The target is TnpB, an accessory protein of IS66 family insertion sequences from Pseudomonadota. Its binding site offers two strands for backbone pairing, flanked by loops and hydrophobic helix residues.

Target sequence: MFGPPPGTRVYLACGATDMRKGFDGLAAQVQTVLSQDPYSGAVFCFRGRRGDLLKILVWDGQGLVLVAKRLEKGRFVWPQATGGVVSLTPAMLSMLLEGIDWRMPAWTARPEVVG

The starting minibinder, 67 residues long: DKDDEILAIEIIIDKDGNISIYFLTKKGKKLIYQGPPKNTIVEFGNYIAKIRVVDDILELHIYPKKQ

The two are predicted to dock like this:
Amino acid sequence: MFGPPPGTRVYLACGATDMRKGFDGLAAQVQTVLSQDPYSGAVFCFRGRRGDLLKILVWDGQGLVLVAKRLEKGRFVWPQATGGVVSLTPAMLSMLLEGIDWRMPAWTARPEVVG
Amino acid sequence: DKDDEILAIEIIIDKDGNISIYFLTKKGKKLIYQGPPKNTIVEFGNYIAKIRVVDDILELHIYPKKQ
């Protein structure tokens, strides 16, 4: 089981995200709300309003990877606009990102605009 | 002091175990902490950010300063 490479930027989007969003919707949110590049290789993490659903968006050098994890019991501990508590250990980040095939995307092409 | 809403928390852990934590706001991102994991308290606008380290567990606690 692998976590992201050292030095990878991991973003936790504060508050609730509309979990009906998919690849393009979340990538747009990264660009327009967070003013960040969804194709940078940074890992973007979002939690739904109910707290049981996590979505993670990351560009792996070949494509956007979207991972969804739903807790059967409990809620993800998550930063809110009014404050909150989040655990940031390497083990916790690896657990959140479990199931992602991590590779070092040094020279892969960025997505092109497709007409 | 005005647009202190935290939109995202950016976290970087390098290969030496040093951490960098930024708060991303509409005005840009602001460095909150950089260095080895250690207990510390940092003020950011109307928030207090408390970093706790217990047995290699790193926690970030964010509280409003006043209600």

The binder's first strand paired with the target between Gly7 and Cys14, and its sixth between target Gly84 and Thr89. All structures and binding changes here are computational predictions, not laboratory observations. Each variant was made from the template, the best design so far.

## Variant 1

Ala8 to Val, Ile12 to Asn, Asp14 to Leu and Glu59 to Asn came together. Ala8 had touched target Leu34, and Ile12 target Gly7 and Arg9; the others only grazed the site. The predicted effect was strongly negative. The binder could not be placed reliably, leaving the cause unclear.

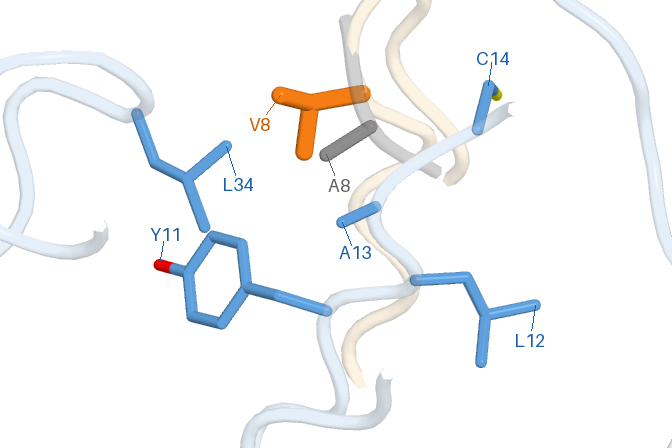
Ala8 to Val (old side chain gray, new orange) near target Tyr11, Ala13 and Leu34 (blue). These views use one predicted model apiece and draw its polar contacts as dashes; the description keeps to bonds found in a majority of the models.

## Variant 2

Glu10 to Val replaced a residue that contacted target Arg9 and hydrogen-bonded to target Tyr11, while Ile57 to Tyr changed a neighbor of target Thr89. The variant was predicted to bind more weakly. Tyr57 added target Ser87, but Val10 kept only its packing against target Tyr11. Losing glutamate's polar interactions may have outweighed the gain.

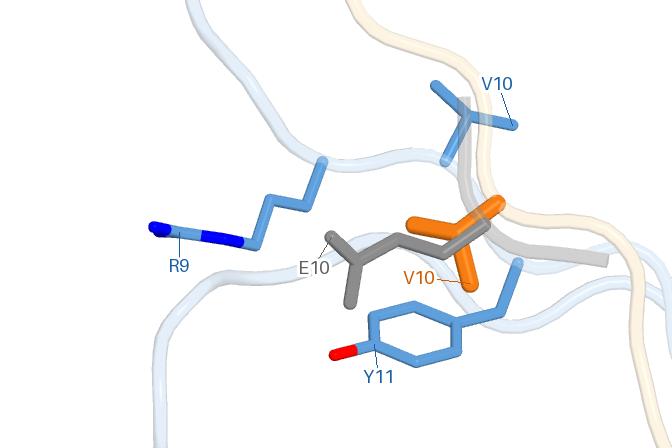
Glu10 to Val beside target Arg9 and Tyr11.

## Variant 3

Ile6 to Tyr, Leu24 to Tyr and Ile62 to Phe accompanied Phe23 to Ala, outside the interface. Ile6 had met target Cys14, Leu24 target Leu34 and Gln36, and Ile62 target Gly83 and Gly84. The set was computed to be highly unfavorable. No dependable complex emerged, perhaps because the new rings crowded the interface.

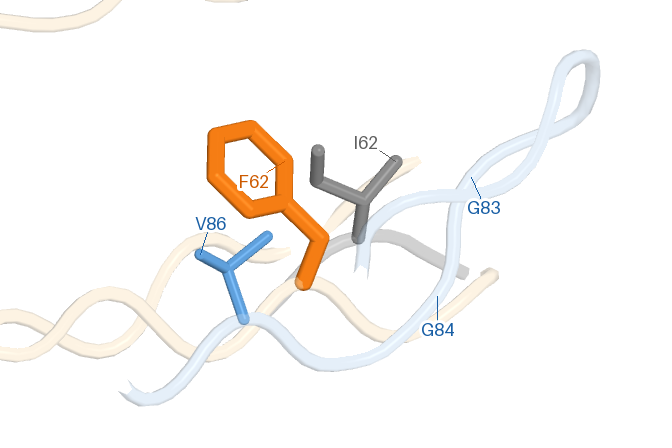
Ile62 to Phe near target Gly83, Gly84 and Val86.

## Variant 4

This variant combined Ala8 to Trp, Ile13 to Tyr, Ile21 to Met and Ile57 to Thr, at positions touching target Leu34, Pro90, Leu88 (lightly) and Thr89, respectively. It was far inferior by the score. Trp8 reached more of the target, including Phe46, but Tyr13 lost target Pro90, and binder Ile6, Ile11 and Leu60 each lost a contact. Added bulk may have disturbed the wider fit.

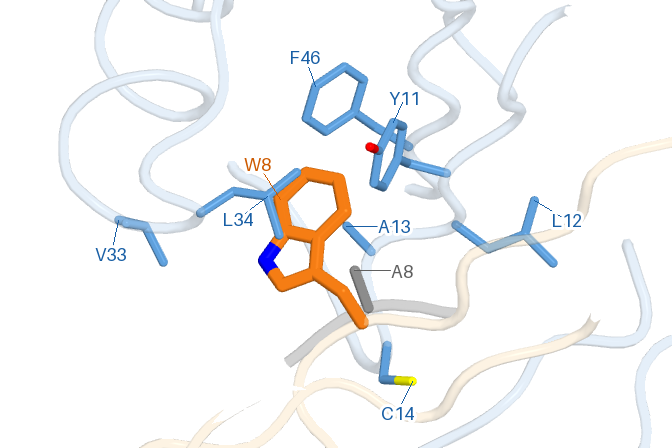
Ala8 to Trp among target Tyr11, Leu34 and Phe46.

## Variant 5

Ile9 to Met altered a side chain resting against target Cys14 and Pro79, and Asp56 to Leu one skimming target Thr89 and Pro90. Much weaker binding was predicted. Met9 kept its backbone pairing but lost target Cys14, and binder Leu60 lost its packing with target Val86. Branched isoleucine may fill this space better than flexible methionine.

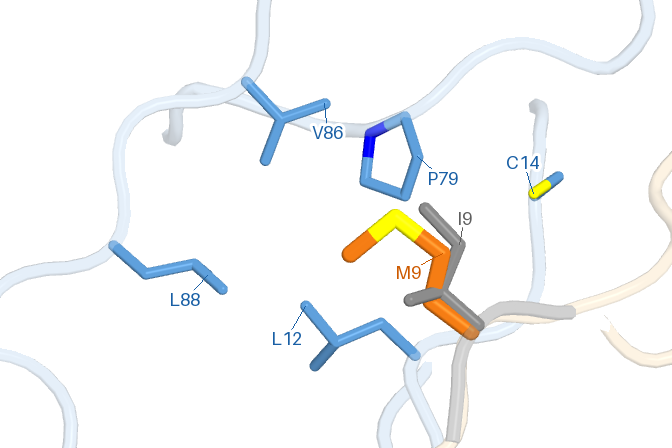
Ile9 to Met near target Leu12, Cys14 and Pro79.

## Variant 6

Leu24 to Arg and His61 to Glu replaced the partner of target Leu34 and Gln36 and the partner of target Val85. The pair was predicted to be very harmful. The binder's position became uncertain, possibly because charges suit these largely nonpolar surfaces poorly.

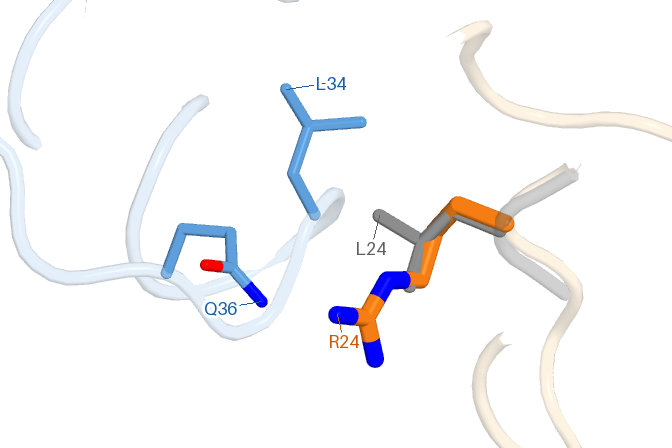
Leu24 to Arg beside target Leu34 and Gln36.

## Variant 7

Ile11 to Leu came with Ile62 to Gln. Ile11 had nestled against target Leu12 and Leu88, while Ile62 touched target Gly83 and paired with target Gly84. The substitutions were predicted to be harmless, though the template stayed unchanged. Leu11 kept only its backbone bond to target Val10, and Gln62 made little contact. These losses do not explain the neutral result.

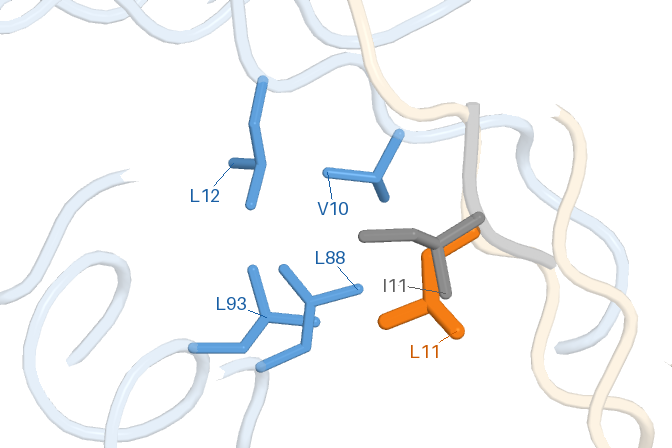
Ile11 to Leu among target Val10, Leu12 and Leu88.

## Variant 8

Ile6 to Tyr changed a contact with target Cys14, and Leu60 to Met changed one with target Val86 and Leu88. Together they were computed to be strongly unfavorable. With no trustworthy placement of the binder, the contacts offered no explanation.

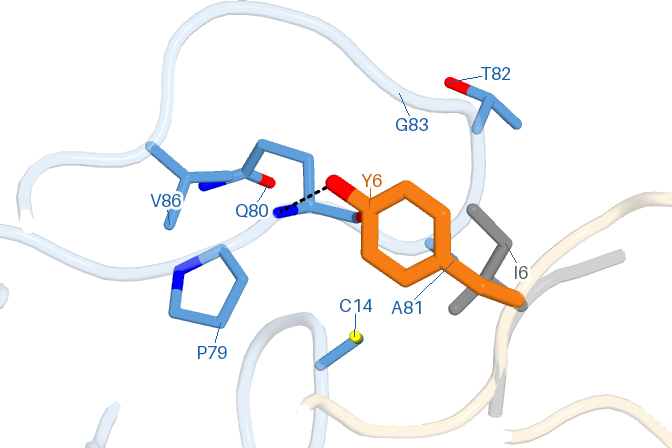
Ile6 to Tyr near target Cys14, Pro79 and Val86.

## Variant 9

Ile12 to Val trimmed a side chain beside target Gly7 and Arg9, and Ile13 to Trp enlarged one against target Pro90. This variant was predicted to bind more tightly and became the template. Val12 added target Thr8, while Trp13 kept target Pro90 and the backbone bond to target Gly7. Aromatic rings stack well against proline, which may have helped, but neither substitution was tested alone.

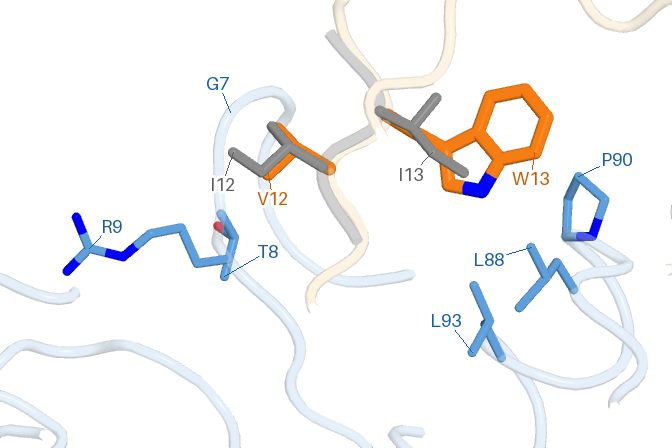
Ile13 to Trp and Ile12 to Val near target Gly7, Thr8, Arg9 and Pro90.

## Variant 10

Next came Ile19 to Val, Ile41 to Val, Gly45 to Ala and Pro64 to Lys. Only Ile19 had consistently touched the target, at Leu88. The predicted effect was positive, and all four were carried forward. Val19 gave up that contact, Lys64 took over target Thr82 from binder Tyr47, and Tyr47 regained a hydrogen bond to target Ala81. Removing proline may also have eased the sixth strand's geometry.

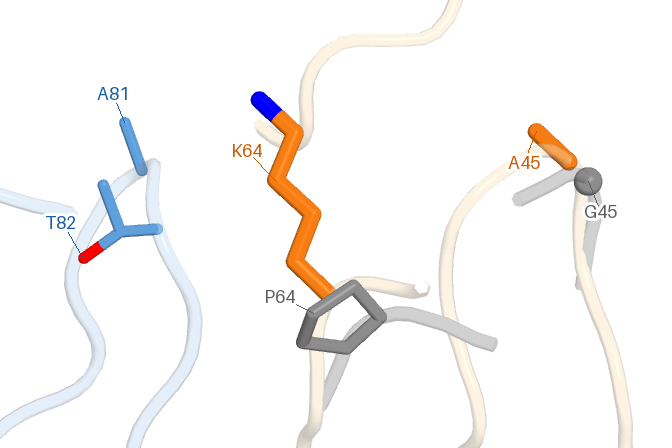
Pro64 to Lys and Gly45 to Ala with target Ala81 and Thr82.

## Variant 11

The first strand received Ala8 to Leu, Ile11 to Phe, Val12 to Gln and Trp13 to Met. The old residues' contacts included target Leu34, Leu12, Arg9 and Pro90, respectively, and Trp13 now also hydrogen-bonded to target Leu88. By the score, the result was greatly inferior. Leu8 and Gln12 gained contacts, but Phe11 lost target Leu12 and Met13 kept only its backbone pairing, losses that plausibly mattered more.

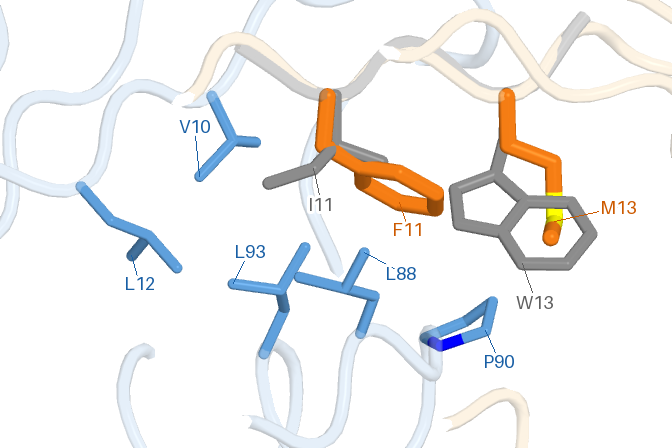
Ile11 to Phe and Trp13 to Met near target Leu12, Leu88 and Pro90.

## Variant 12

Val12 to His, beside target Gly7 and Arg9, was joined by Leu60 to Asn, against target Val86 and Leu88. The design was predicted to bind far more weakly. His12 kept its neighbors, but the binder shifted and Asn60 came away from the target. A polar amide probably could not replace leucine's hydrophobic packing.

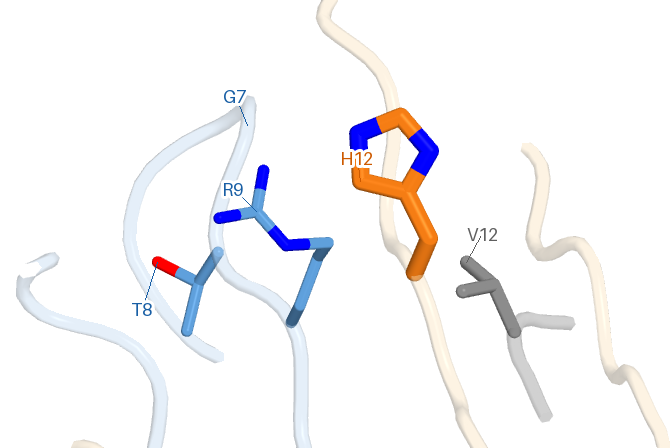
Val12 to His beside target Gly7, Thr8 and Arg9.

## Variant 13

The substitutions were Leu24 to Asn, Glu59 to Thr, Leu60 to Gln and Lys64 to Tyr. Leu24 had covered target Tyr11, Leu34 and Gln36, while the others lay along target Thr82, Val86 and Leu88. The combination was computed to be very unfavorable. The binder moved, Gln60 and Tyr64 disengaged, and Asn24 made only glancing contact. Making both leucines polar likely removed important packing.

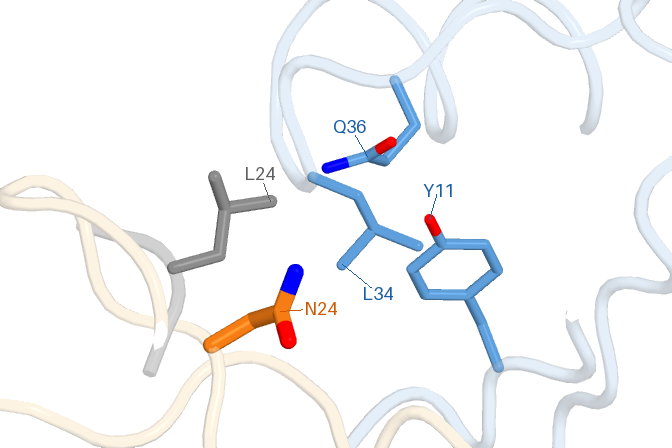
Leu24 to Asn near target Tyr11, Leu34 and Gln36.

## Variant 14

Ala8 to Gly, Leu58 to Ala and Ile62 to Val shrank residues touching target Leu34, Leu88 and Gly83, respectively, while Leu60 to Phe enlarged one against target Val86 and Leu88. The predicted effect was sharply negative. Strand pairing survived and Phe60 kept its partners, but packing thinned at binder positions 8, 11 and 62. Backbone bonds apparently need well-fitted side chains around them.

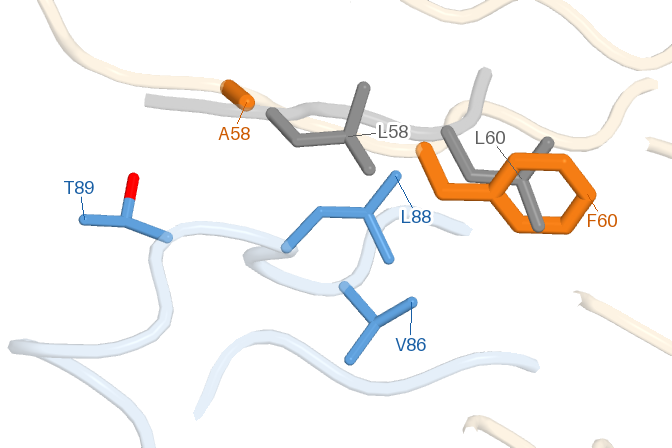
Leu60 to Phe and Leu58 to Ala along target Val86, Leu88 and Thr89.

## Variant 15

Leu7 to Lys changed a residue whose backbone paired with target Cys14, and Asp14 to Glu one that brushed target Pro6 and Gly7. They were predicted to be highly harmful. Lys7 kept the pairing and added a hydrogen bond to target Val33, while binder Ile21 lost target Leu88. These modest changes do not readily explain so large a drop.

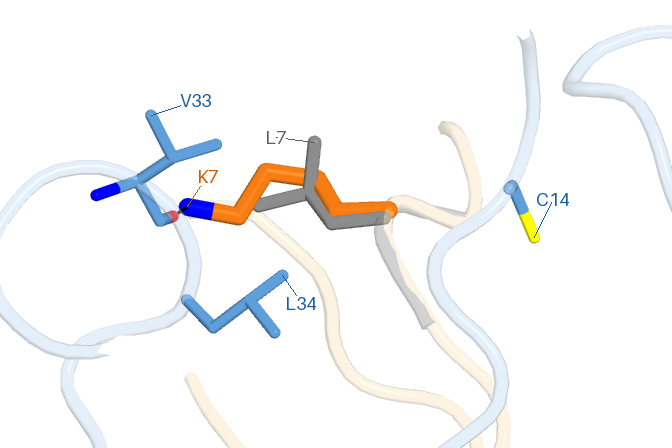
Leu7 to Lys near target Cys14, Val33 and Leu34.

## Variant 16

Lys30 to His, Pro36 to Lys and Lys50 to Glu lay outside the interface, and Ile57 to His changed a light contact with target Ser87 and Thr89. The variant was superior by the score and became the template. His57 only grazed target Thr89, and the others stayed clear. The contacts leave the gain unexplained; it may have arisen within the binder's fold.

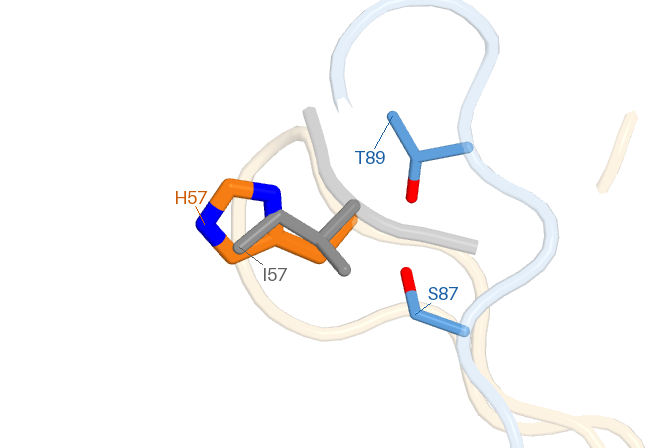
Ile57 to His beside target Ser87 and Thr89.

## Variant 17

Glu5 to Gln, Glu10 to Phe, Leu60 to Pro and His61 to Asp replaced residues whose partners included target Ala81, Tyr11, Val86 and Val85, respectively. Far weaker binding was predicted. Asp61 gained a hydrogen bond to target Gly84, but Phe10 lost the one to target Tyr11, and Pro60 lost packing against target Val86. Binder Ile6, Ala8 and Ile9 also shed contacts, perhaps because proline strained the sheet.

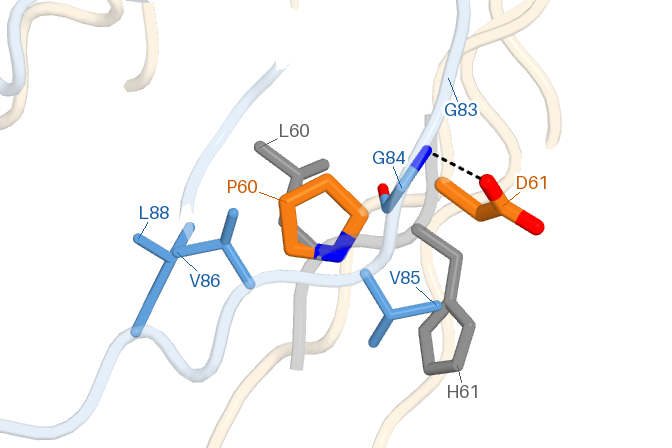
Leu60 to Pro and His61 to Asp along target Gly84, Val85, Val86 and Leu88.

## Variant 18

Leu60 to Trp and His61 to Met changed adjacent residues, the first against target Val86 and Leu88, the second against target Val85. The pair was computed to be severely unfavorable. Met61 held its contact, but Trp60 lost target Leu88 and the backbone bond to target Val86. Binder Ile11, Trp13 and Ile21 also lost interactions with target Leu88, suggesting the ring was too bulky.

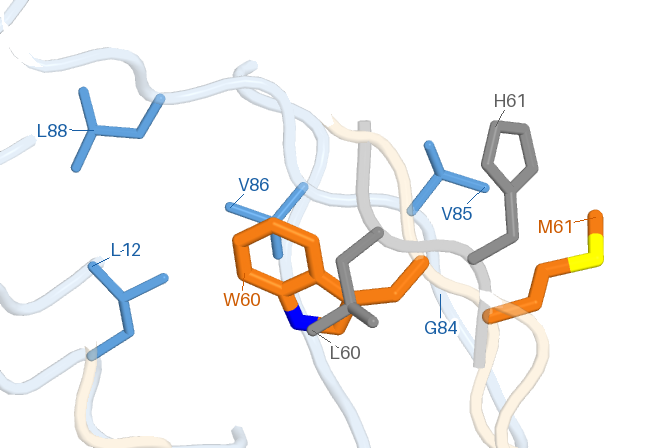
Leu60 to Trp and His61 to Met near target Val85, Val86 and Leu88.

## What the target wants

Variant 16 was the best design, far superior to the start by the score and with a confidently predicted interface. It carried the substitutions of variants 9, 10 and 16.

Final sequence: DKDDEILAIEIVWDKDGNVSIYFLTKKGKHLIYQGKPKNTVVEFANYIAEIRVVDDHLELHIYKKKQ

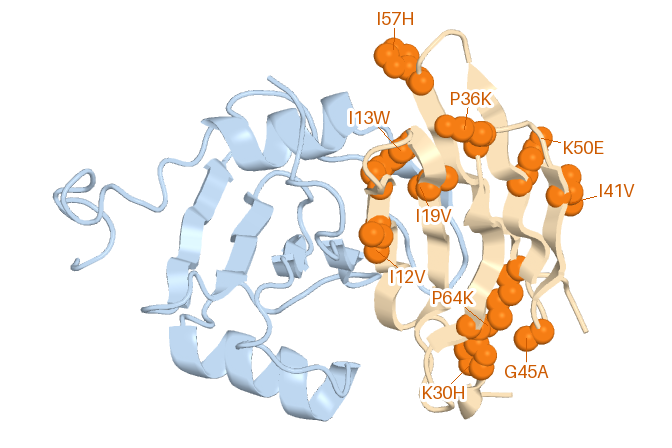
The final complex, with the target pale blue, the binder pale orange and the changed side chains as orange spheres.

The predictions favor a binder that pairs with both target strands and fills the space between them with branched hydrophobic side chains. Binder Ile9 covered target Cys14 and Pro79, while Ile11, Ile21, Leu58 and Leu60 gathered around target Leu88. Leucine was also tolerated at position 11.

Around that core, they favor Trp13 against target Pro90 with Val12 beside it, small Ala8 and hydrophobic Leu24 against target Leu34, and Glu10 hydrogen-bonding to target Tyr11. At the rim, binder Tyr47 and Lys64 engaged target Ala81 and Thr82.

The predictions argue against polar, aromatic or proline replacements for Leu60, resizing Ala8, and making Leu24 polar, although each was tried only alongside other substitutions. Extra contacts repeatedly failed to improve predicted binding when existing hydrophobic packing was lost.